The target was a polymerase beta nucleotidyltransferase domain-containing protein from unclassified Chloroflexota, possibly a single domain of it.

Target sequence: MRDALPKLSRRRRAALRARYGLASATLFGSAARGQLGPASDIDVAVRFSGPPKLRDLLDLERELEDAFDRDVDIVLQDSVKPRLRREIERSGVPLLP

Starting minibinder sequence: RFFFFFFSKNPKELVKKLAEYLGVPESEIFDTYGPLLKQVKDEKELEALFKFILKQFELELKQ

Folding the sequences together gives this model.
């Protein structure tokens, strides 16, 4: 079933950039392919402007789960192996256009 | 989801168990996630980071 892609309000996008120093946030996996099932987690690849901080990673995950009312799995885009990184780069959908 | 199998309060032991479970060298985990492991302040953060690392590898395996 194709649902609308998960999206963030303009206000929330601005807040996330300011609070976390996000360089990018990108949907991938089933959500990006329009195949998000009712119980599926949303997969999000992130890049921070500086070195990742554990507290930011945990807090960001919670904020995204609140925004989407659904479990969110964050990956560090620069830490995944090349195959997944290429999928994110080719087929991912930006959350922070 | 796999948290119940082998959680340990000792970060080094946790990484050892995680590497054994995933079938990867400990060095792969330390090289990638060592900087985050150094930031852990308590058991709750260790548990959260452990789950995060598991999910990284799980998502890699989907491909």
């Amino acid at each position: 079933m194709r649902d609308a892609l998960p999206k963030l309000s303009r206000r929330r996008r601005a807040a996330l950039r300011a609070r976390y120093g996000l360089a990018s946030a990108t949907l991938f996996g089933s959500a990006a392919r329009g195949q998000l099932g009712p119980a599926s987690d949303i997969d999000v690849a992130v890049r921070f402007s500086g070195p990742p901080k554990l507290r930011d990673l945990l807090d960001l995950e919670r904020e995204l789960e609140d925004a989407f009312d659904r479990d969110v799995d964050i990956v560090l885009q620069d830490s995944v192996k090349p195959r997944l990184r290429r999928e994110i780069e080719r087929s991912g959908v930006p959350l922070l256009p | 989801r796999f948290f119940f199998f082998f959680f340990s309060k000792n970060p080094k032991e946790l990484v050892k168990k995680l590497a054994e479970y995933l079938g990867v060298p400990e060095s792969e985990i330390f090289d990638t996630y060592g900087p985050l492991l150094k930031q852990v302040k308590d058991e709750k953060e260790l548990e959260a980071l452990f789950k995060f690392i598991l999910k990284q590898f799980e998502l890699e395996l989907k491909q």

All structures and binding effects described here were predicted by computer rather than measured.

## Candidate 1: Leu59Lys/Glu60Asp

Both mutations fell in the binder's third helix. Leu59 had rested against the target's Phe28, while Glu60 had touched the target's Val80, Lys81 and Leu84 and hydrogen-bonded to the Lys81 backbone. Modelling suggested better binding to the target, and this candidate became the current lead.

Lys59 kept the Phe28 contact, reached the target's Val75, and formed salt bridges with its Asp43 and Asp73. Lysine probably suited the site because it combines a hydrocarbon stem with a positive tip. Asp60 gave up Leu84 but kept the Lys81 backbone bond, and its own backbone bonded to the target's Arg83. The salt bridges offered a plausible explanation, although neither mutation was tested alone.

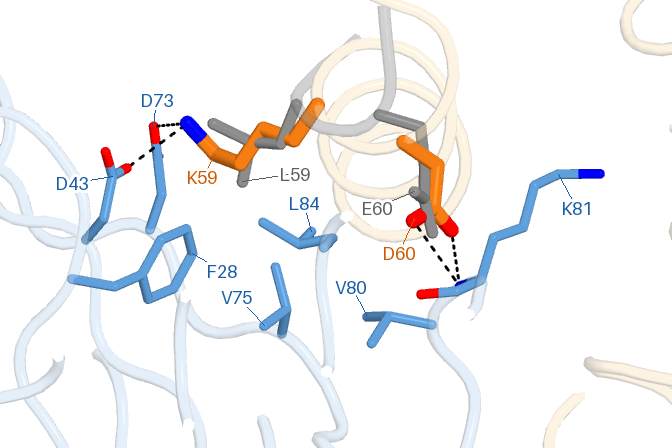
Leu59Lys/Glu60Asp near the target's Phe28, Asp43, Asp73 and Lys81, with old side chains in gray, new ones in orange and target residues in blue. Only one of the repeated predictions is pictured each time, with dashes for its possible hydrogen bonds; the text goes by what most predictions agree on, which may be fewer bonds.

## Candidate 2: Leu49Met/Lys59Asn

In the third helix, Leu49 had touched the target's Leu54, and Lys59 had paired with the target's Asp43 and Asp73. The model suggested that Leu49Met/Lys59Asn left affinity lower than the current lead's, so the pair was dropped.

Met49 still met Leu54. Asn59 touched the target's Phe28 and Val75 but, being short and neutral, made no salt bridges. The binder's Lys62 picked up Asp43, while its Phe52 lost some packing. The missing charge at position 59 was the likelier cause, though Met49 could have contributed.

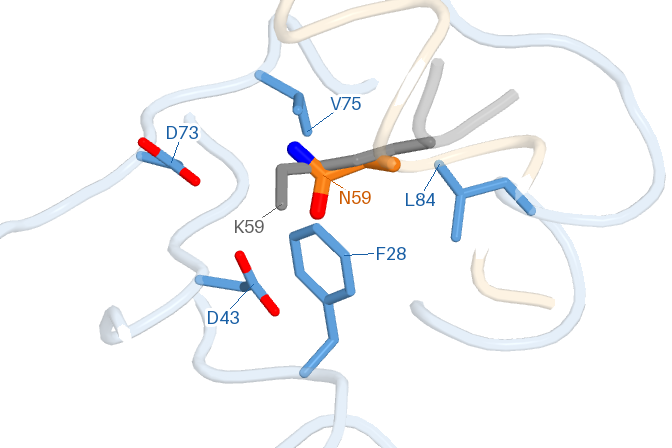
Lys59Asn with the target's Phe28, Asp43, Asp73 and Val75.

## Candidate 3: Gln39Met/Phe52Ala

Gln39, in the binder's second helix, had hydrogen-bonded to the backbone of the target's Pro52 and Leu54. The binder's Phe52, in the third helix, had lain against the target's Leu57, Ile74, Val75 and Leu76. The predicted effect was a large reduction in binding, and the current lead stayed.

The binder could no longer be placed on the target with confidence, so there were no new contacts to interpret. Methionine lacks glutamine's hydrogen-bonding amide, and alanine fills little of the space of a phenyl ring. Either loss, or both, could have been responsible.

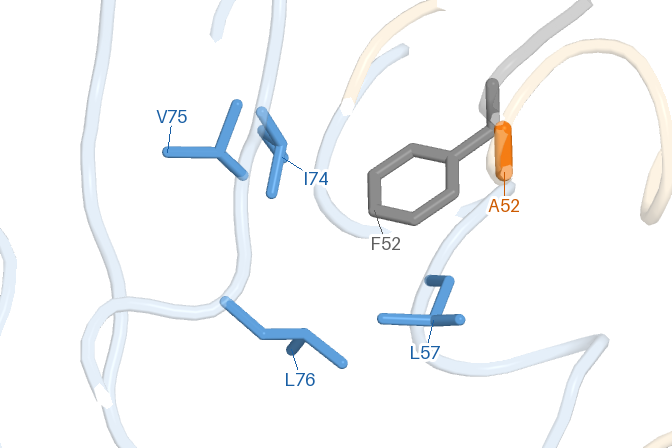
Phe52Ala with the target's Leu57, Ile74, Val75 and Leu76.

## Candidate 4: Asn10Glu

Asn10 sat in a binder loop and had no consistent contact with the target. By prediction, Asn10Glu left the binder holding the target about as tightly as the current lead did, and it was not kept.

Glu10 also stayed clear of the target, so its charge presumably had no partner to attract or repel.

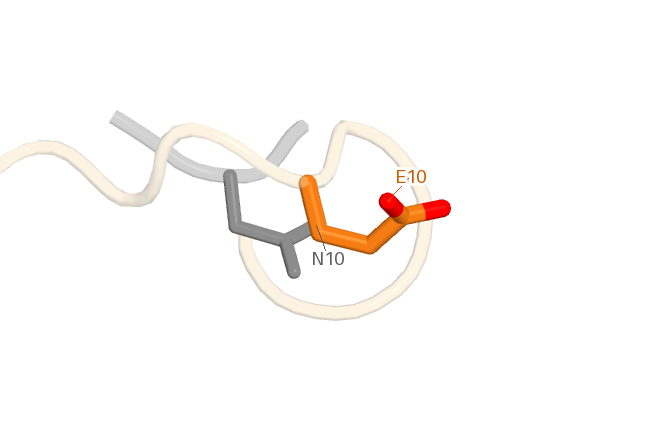
Asn10Glu, with no target residue close enough to be drawn.

## Candidate 5: Phe52Tyr/Asp60Thr

The binder's Phe52 had covered the hydrophobic patch formed by the target's Leu57 and Ile74 to Leu76. Asp60 had touched the target's Val80 and Lys81 and made hydrogen bonds to Lys81 and Arg83. Set against the current lead, this variant showed inferior predicted binding and was discarded.

Tyr52 bonded to the Ile74 backbone but kept its packing only with Leu57. Thr60 merely touched Lys81, and the binder's Gln56 lost its bond to the backbone of the target's Leu76. One new polar contact apparently did not repay these losses, but the blame could not be divided between the mutations.

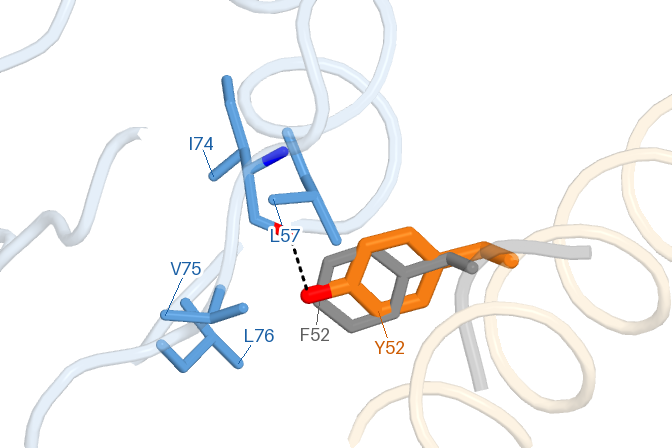
Phe52Tyr with the target's Leu57, Ile74, Val75 and Leu76.

## Candidate 6: Asp60Leu

This time Asp60, which had bonded to the target's Lys81 backbone and lain against Val80, was changed alone. In the computed comparison, Asp60Leu underperformed the current lead and was set aside.

Leu60 touched only Lys81, and the hydrogen bonds at this position disappeared, as they had with threonine. The site seemed to favor a carboxylate, which can accept a backbone hydrogen bond and complement the nearby positive charges of the target's Lys81 and Arg83.

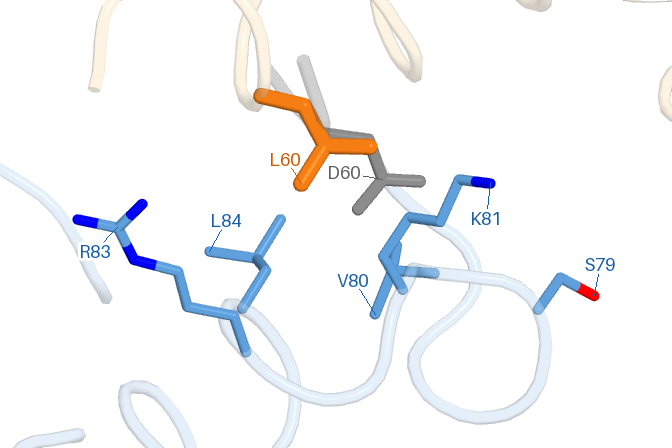
Asp60Leu with the target's Val80, Lys81, Arg83 and Leu84.

## Candidate 7: Glu28Asp/Gln39Glu

In the second helix, Glu28 had formed a salt bridge with the target's Lys81, and Gln39 had bonded to the backbone of the target's Pro52 and Leu54. The calculations suggested poorer binding than for the current lead, and neither mutation was carried forward.

Asp28 preserved the salt bridge. Glu39 kept the Leu54 bond but lost the one to Pro52, and the binder's Leu36 also slipped off that proline. Glutamine can both donate and accept hydrogen bonds, whereas charged glutamate only accepts them. That difference may have explained the decline, though Asp28 could not be excluded.

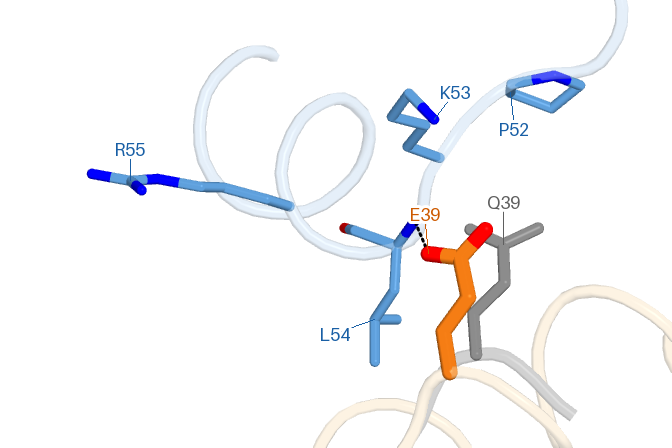
Gln39Glu with the target's Pro52, Lys53, Leu54 and Arg55.

## Candidate 8: Ala48Gly

Ala48, in the third helix, had pressed its methyl group against the target's Leu58. The model suggested that Ala48Gly left affinity higher than before. It became the current lead, with Lys59 and Asp60 retained.

Gly48 only grazed Leu58, but contacts appeared elsewhere: the binder's Val40 met the target's Leu54, and its Gln56 hydrogen-bonded to the target's Ser79. Glycine usually costs some helix stability, so the gain was not an obvious one. Removing the methyl group perhaps let the binder settle into a better fit.

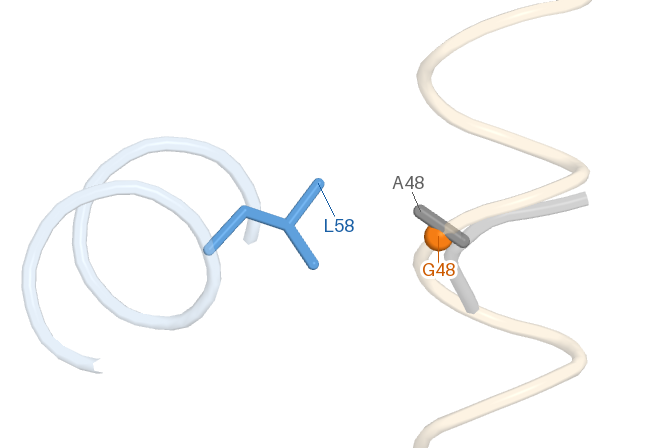
Ala48Gly with the target's Leu58.

## Candidate 9: Gln56His

Gln56, in the third helix, had touched the target's Val75 and Val80 and hydrogen-bonded to its Ser79 and the Leu76 backbone. The expected effect of Gln56His, relative to the current lead, was to reduce binding, and it was not adopted.

His56 kept the valine contacts and the Leu76 bond, but touched Ser79 without bonding to it. A rigid ring probably could not satisfy both polar partners as the flexible glutamine had.

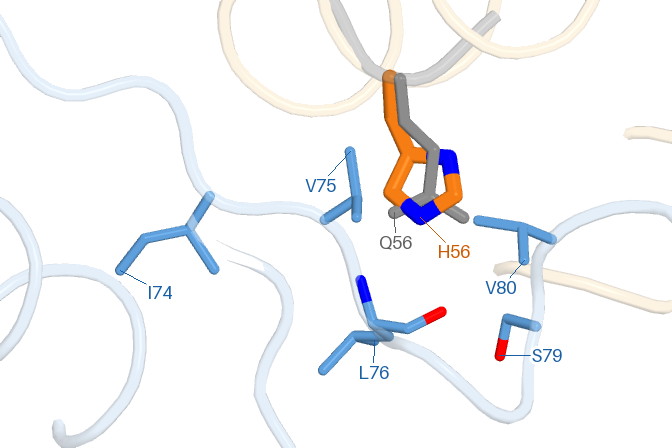
Gln56His with the target's Val75, Leu76, Ser79 and Val80.

## Candidate 10: Glu45Leu

Glu45, in the third helix, had leaned on the target's Leu54. Glu45Leu probably left the binder attached about as tightly, according to the model, and the current lead remained.

Leu45 touched the target's Leu54 and Arg55, while the binder's Val40 lost its contact with Leu54. The gain and the loss may have cancelled.

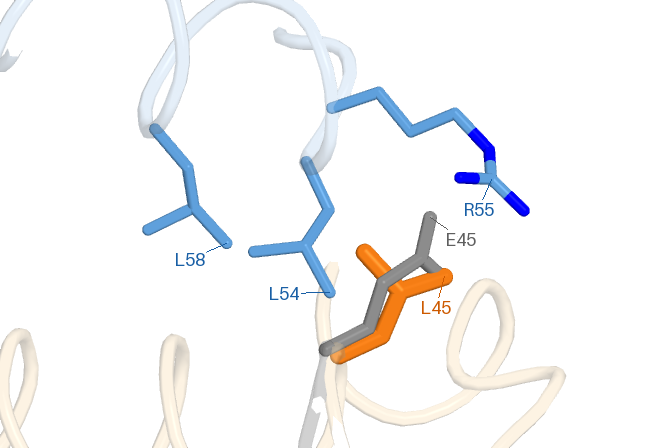
Glu45Leu with the target's Leu54, Arg55 and Leu58.

## Candidate 11: Lys44Glu/Lys51Arg

Neither of these third-helix lysines had made lasting contact with the target. Compared with the current lead, the variant was essentially indistinguishable in predicted binding and was not retained.

Glu44 brushed the target's Arg55 and Arg62, and Arg51 formed a salt bridge with the target's Glu61. The charges were complementary, but pairs at the edge of an interface often add little because water competes for them, which may have been the case here.

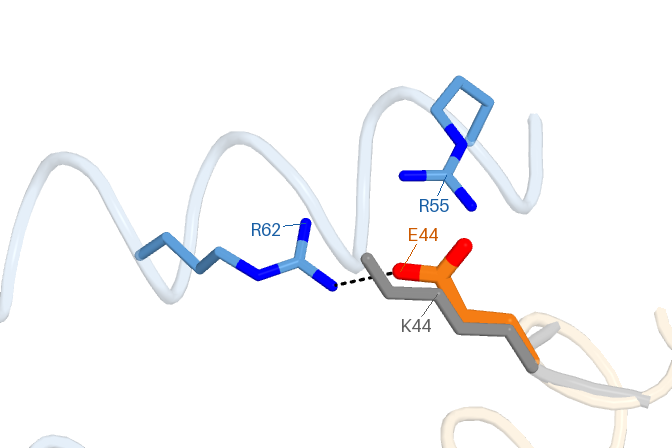
Lys44Glu with the target's Arg55 and Arg62.

## Candidate 12: Leu61Asn

Leu61, near the end of the third helix, had made only glancing contact with the target's Lys81. In the computed comparison, Leu61Asn roughly matched the current lead, which was kept.

Asn61 hydrogen-bonded to Lys81. A bond in such a peripheral place presumably just replaced one with water.

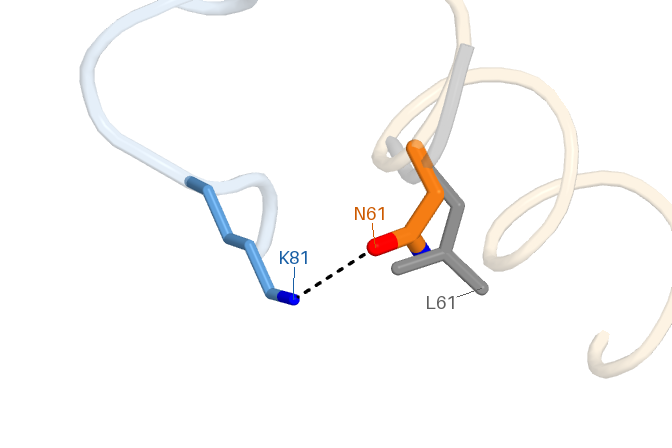
Leu61Asn with the target's Lys81.

## Candidate 13: Lys51Arg/Gln56His

The binder's Lys51 had lacked a regular partner, whereas Gln56 had bonded to the target's Leu76 backbone and Ser79. Modelling suggested poorer binding than for the current lead, and the pair was dropped.

Arg51 found no stable contact this time. His56 again lacked the Ser79 bond, and the binder's Phe52 lost touch with the target's Val75. Since Gln56His had lowered predicted binding by itself, it was the likely cause.

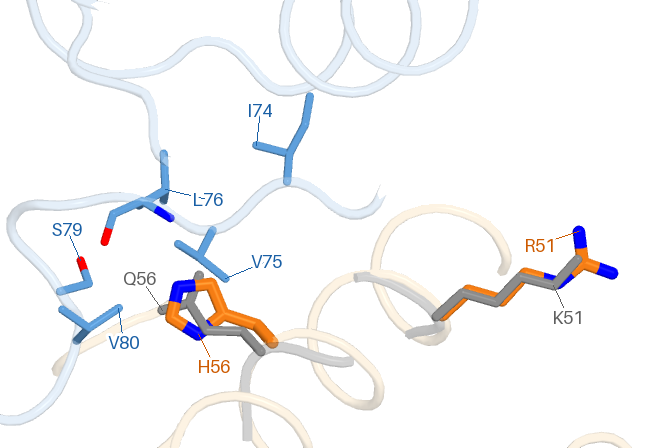
Lys51Arg/Gln56His with the target's Val75, Leu76, Ser79 and Val80.

## Candidate 14: Phe52Ile

The binder's Phe52 had spanned the target's Leu57 and the strand from Ile74 to Leu76. The model suggested that Phe52Ile left affinity about where it was, so the current lead kept its phenylalanine.

Ile52 touched the target's Leu57 and Glu61 but not the strand. The binder's Tyr33 now met the target's Leu76, and its Glu45 met Leu58, while Gln39 lost its bond to the target's Pro52 and Lys55 its salt bridge to Glu61. An aromatic ring therefore seemed dispensable, perhaps because other residues could compensate around a smaller but still substantial hydrophobic side chain.

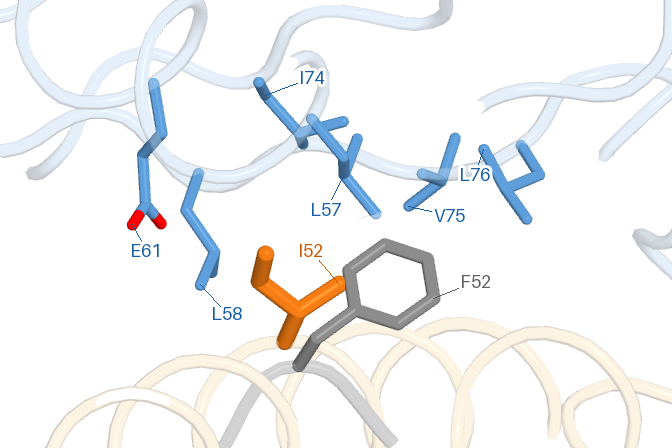
Phe52Ile with the target's Leu57, Glu61, Ile74 and Leu76.

## Candidate 15: Thr32Lys/Phe52Ile

Thr32, in the second helix, had skimmed the target's Ser79, and Phe52 had covered the patch around the target's Leu57 and Ile74. The pair did essentially nothing to predicted binding and did not replace the current lead.

Lys32 lay against Ser79 and bonded to its backbone, while Ile52 again met the target's Leu57 and Glu61. The binder's Gln56 shifted its Ser79 bond to the backbone, and Lys55 lost its salt bridges with the target's Glu61 and Asp73. Contacts appeared to have been traded without net benefit.

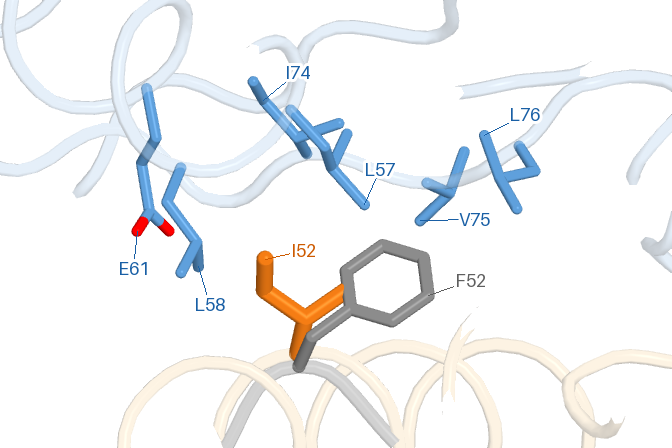
Phe52Ile with the target's Leu57, Leu58, Glu61 and Val75.

## Candidate 16: Lys51Arg

The binder's Lys51, which had no persistent contact with the target, was changed alone. Lys51Arg was predicted to leave binding about as tight as the current lead's, and it was not kept.

Arg51 made no persistent contact either. This supported the reading that histidine had caused the decline in candidate 13, and suggested that the salt bridge in candidate 11 was unreliable.

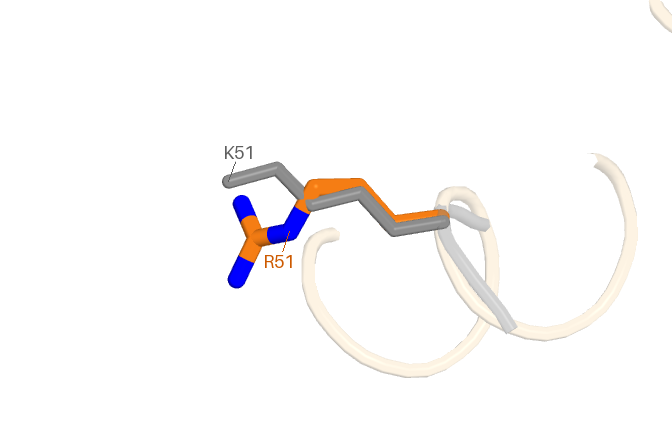
Lys51Arg, with no target residue near enough to be shown.

## What the predictions favored

The best design overall was candidate 8, carrying Ala48Gly/Leu59Lys/Glu60Asp. Its interface was modelled with confidence, and it was predicted to bind better than the starting design.

Final sequence: RFFFFFFSKNPKELVKKLAEYLGVPESEIFDTYGPLLKQVKDEKELEGLFKFILKQFEKDLKQ

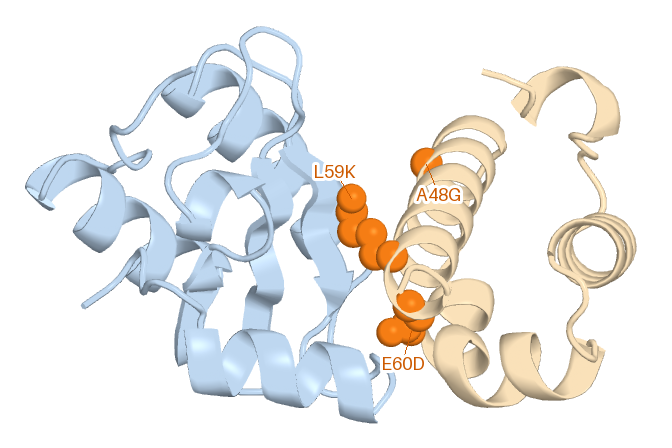
The whole final complex, with the target in pale blue, the binder in pale orange and the side chains that differ from the start as orange spheres.

The predictions favored a hydrophobic center with well-placed polar groups around it. The binder's Leu36, Val40 and Leu49 gathered on the target's Leu54. Binder position 52 suited a sizeable nonpolar residue against the target's Leu57, with phenylalanine and isoleucine about equal, and position 48 did better as glycine than as alanine. Glutamine was favored at binder position 39, for the target's Pro52 and Leu54 backbone, and at position 56, for its Leu76 backbone and Ser79.

The favored charges mirrored the target's. The binder's Lys59 faced Asp43 and Asp73, with Lys55 bridging to Glu61 and Asp73, while acidic residues at binder positions 28 and 60 met the target's Lys81. Changes at binder positions 10, 44, 45, 51 and 61 made little predicted difference, even when they added a contact.

The clearest substitutions to avoid were histidine at binder position 56 and leucine at 60, each of which lowered predicted binding alone. Asparagine at 59, threonine at 60, tyrosine at 52 and glutamate at 39 were suspect, though tested only in pairs. The predictions argued most strongly against removing the amide at 39 and the bulk at 52 together.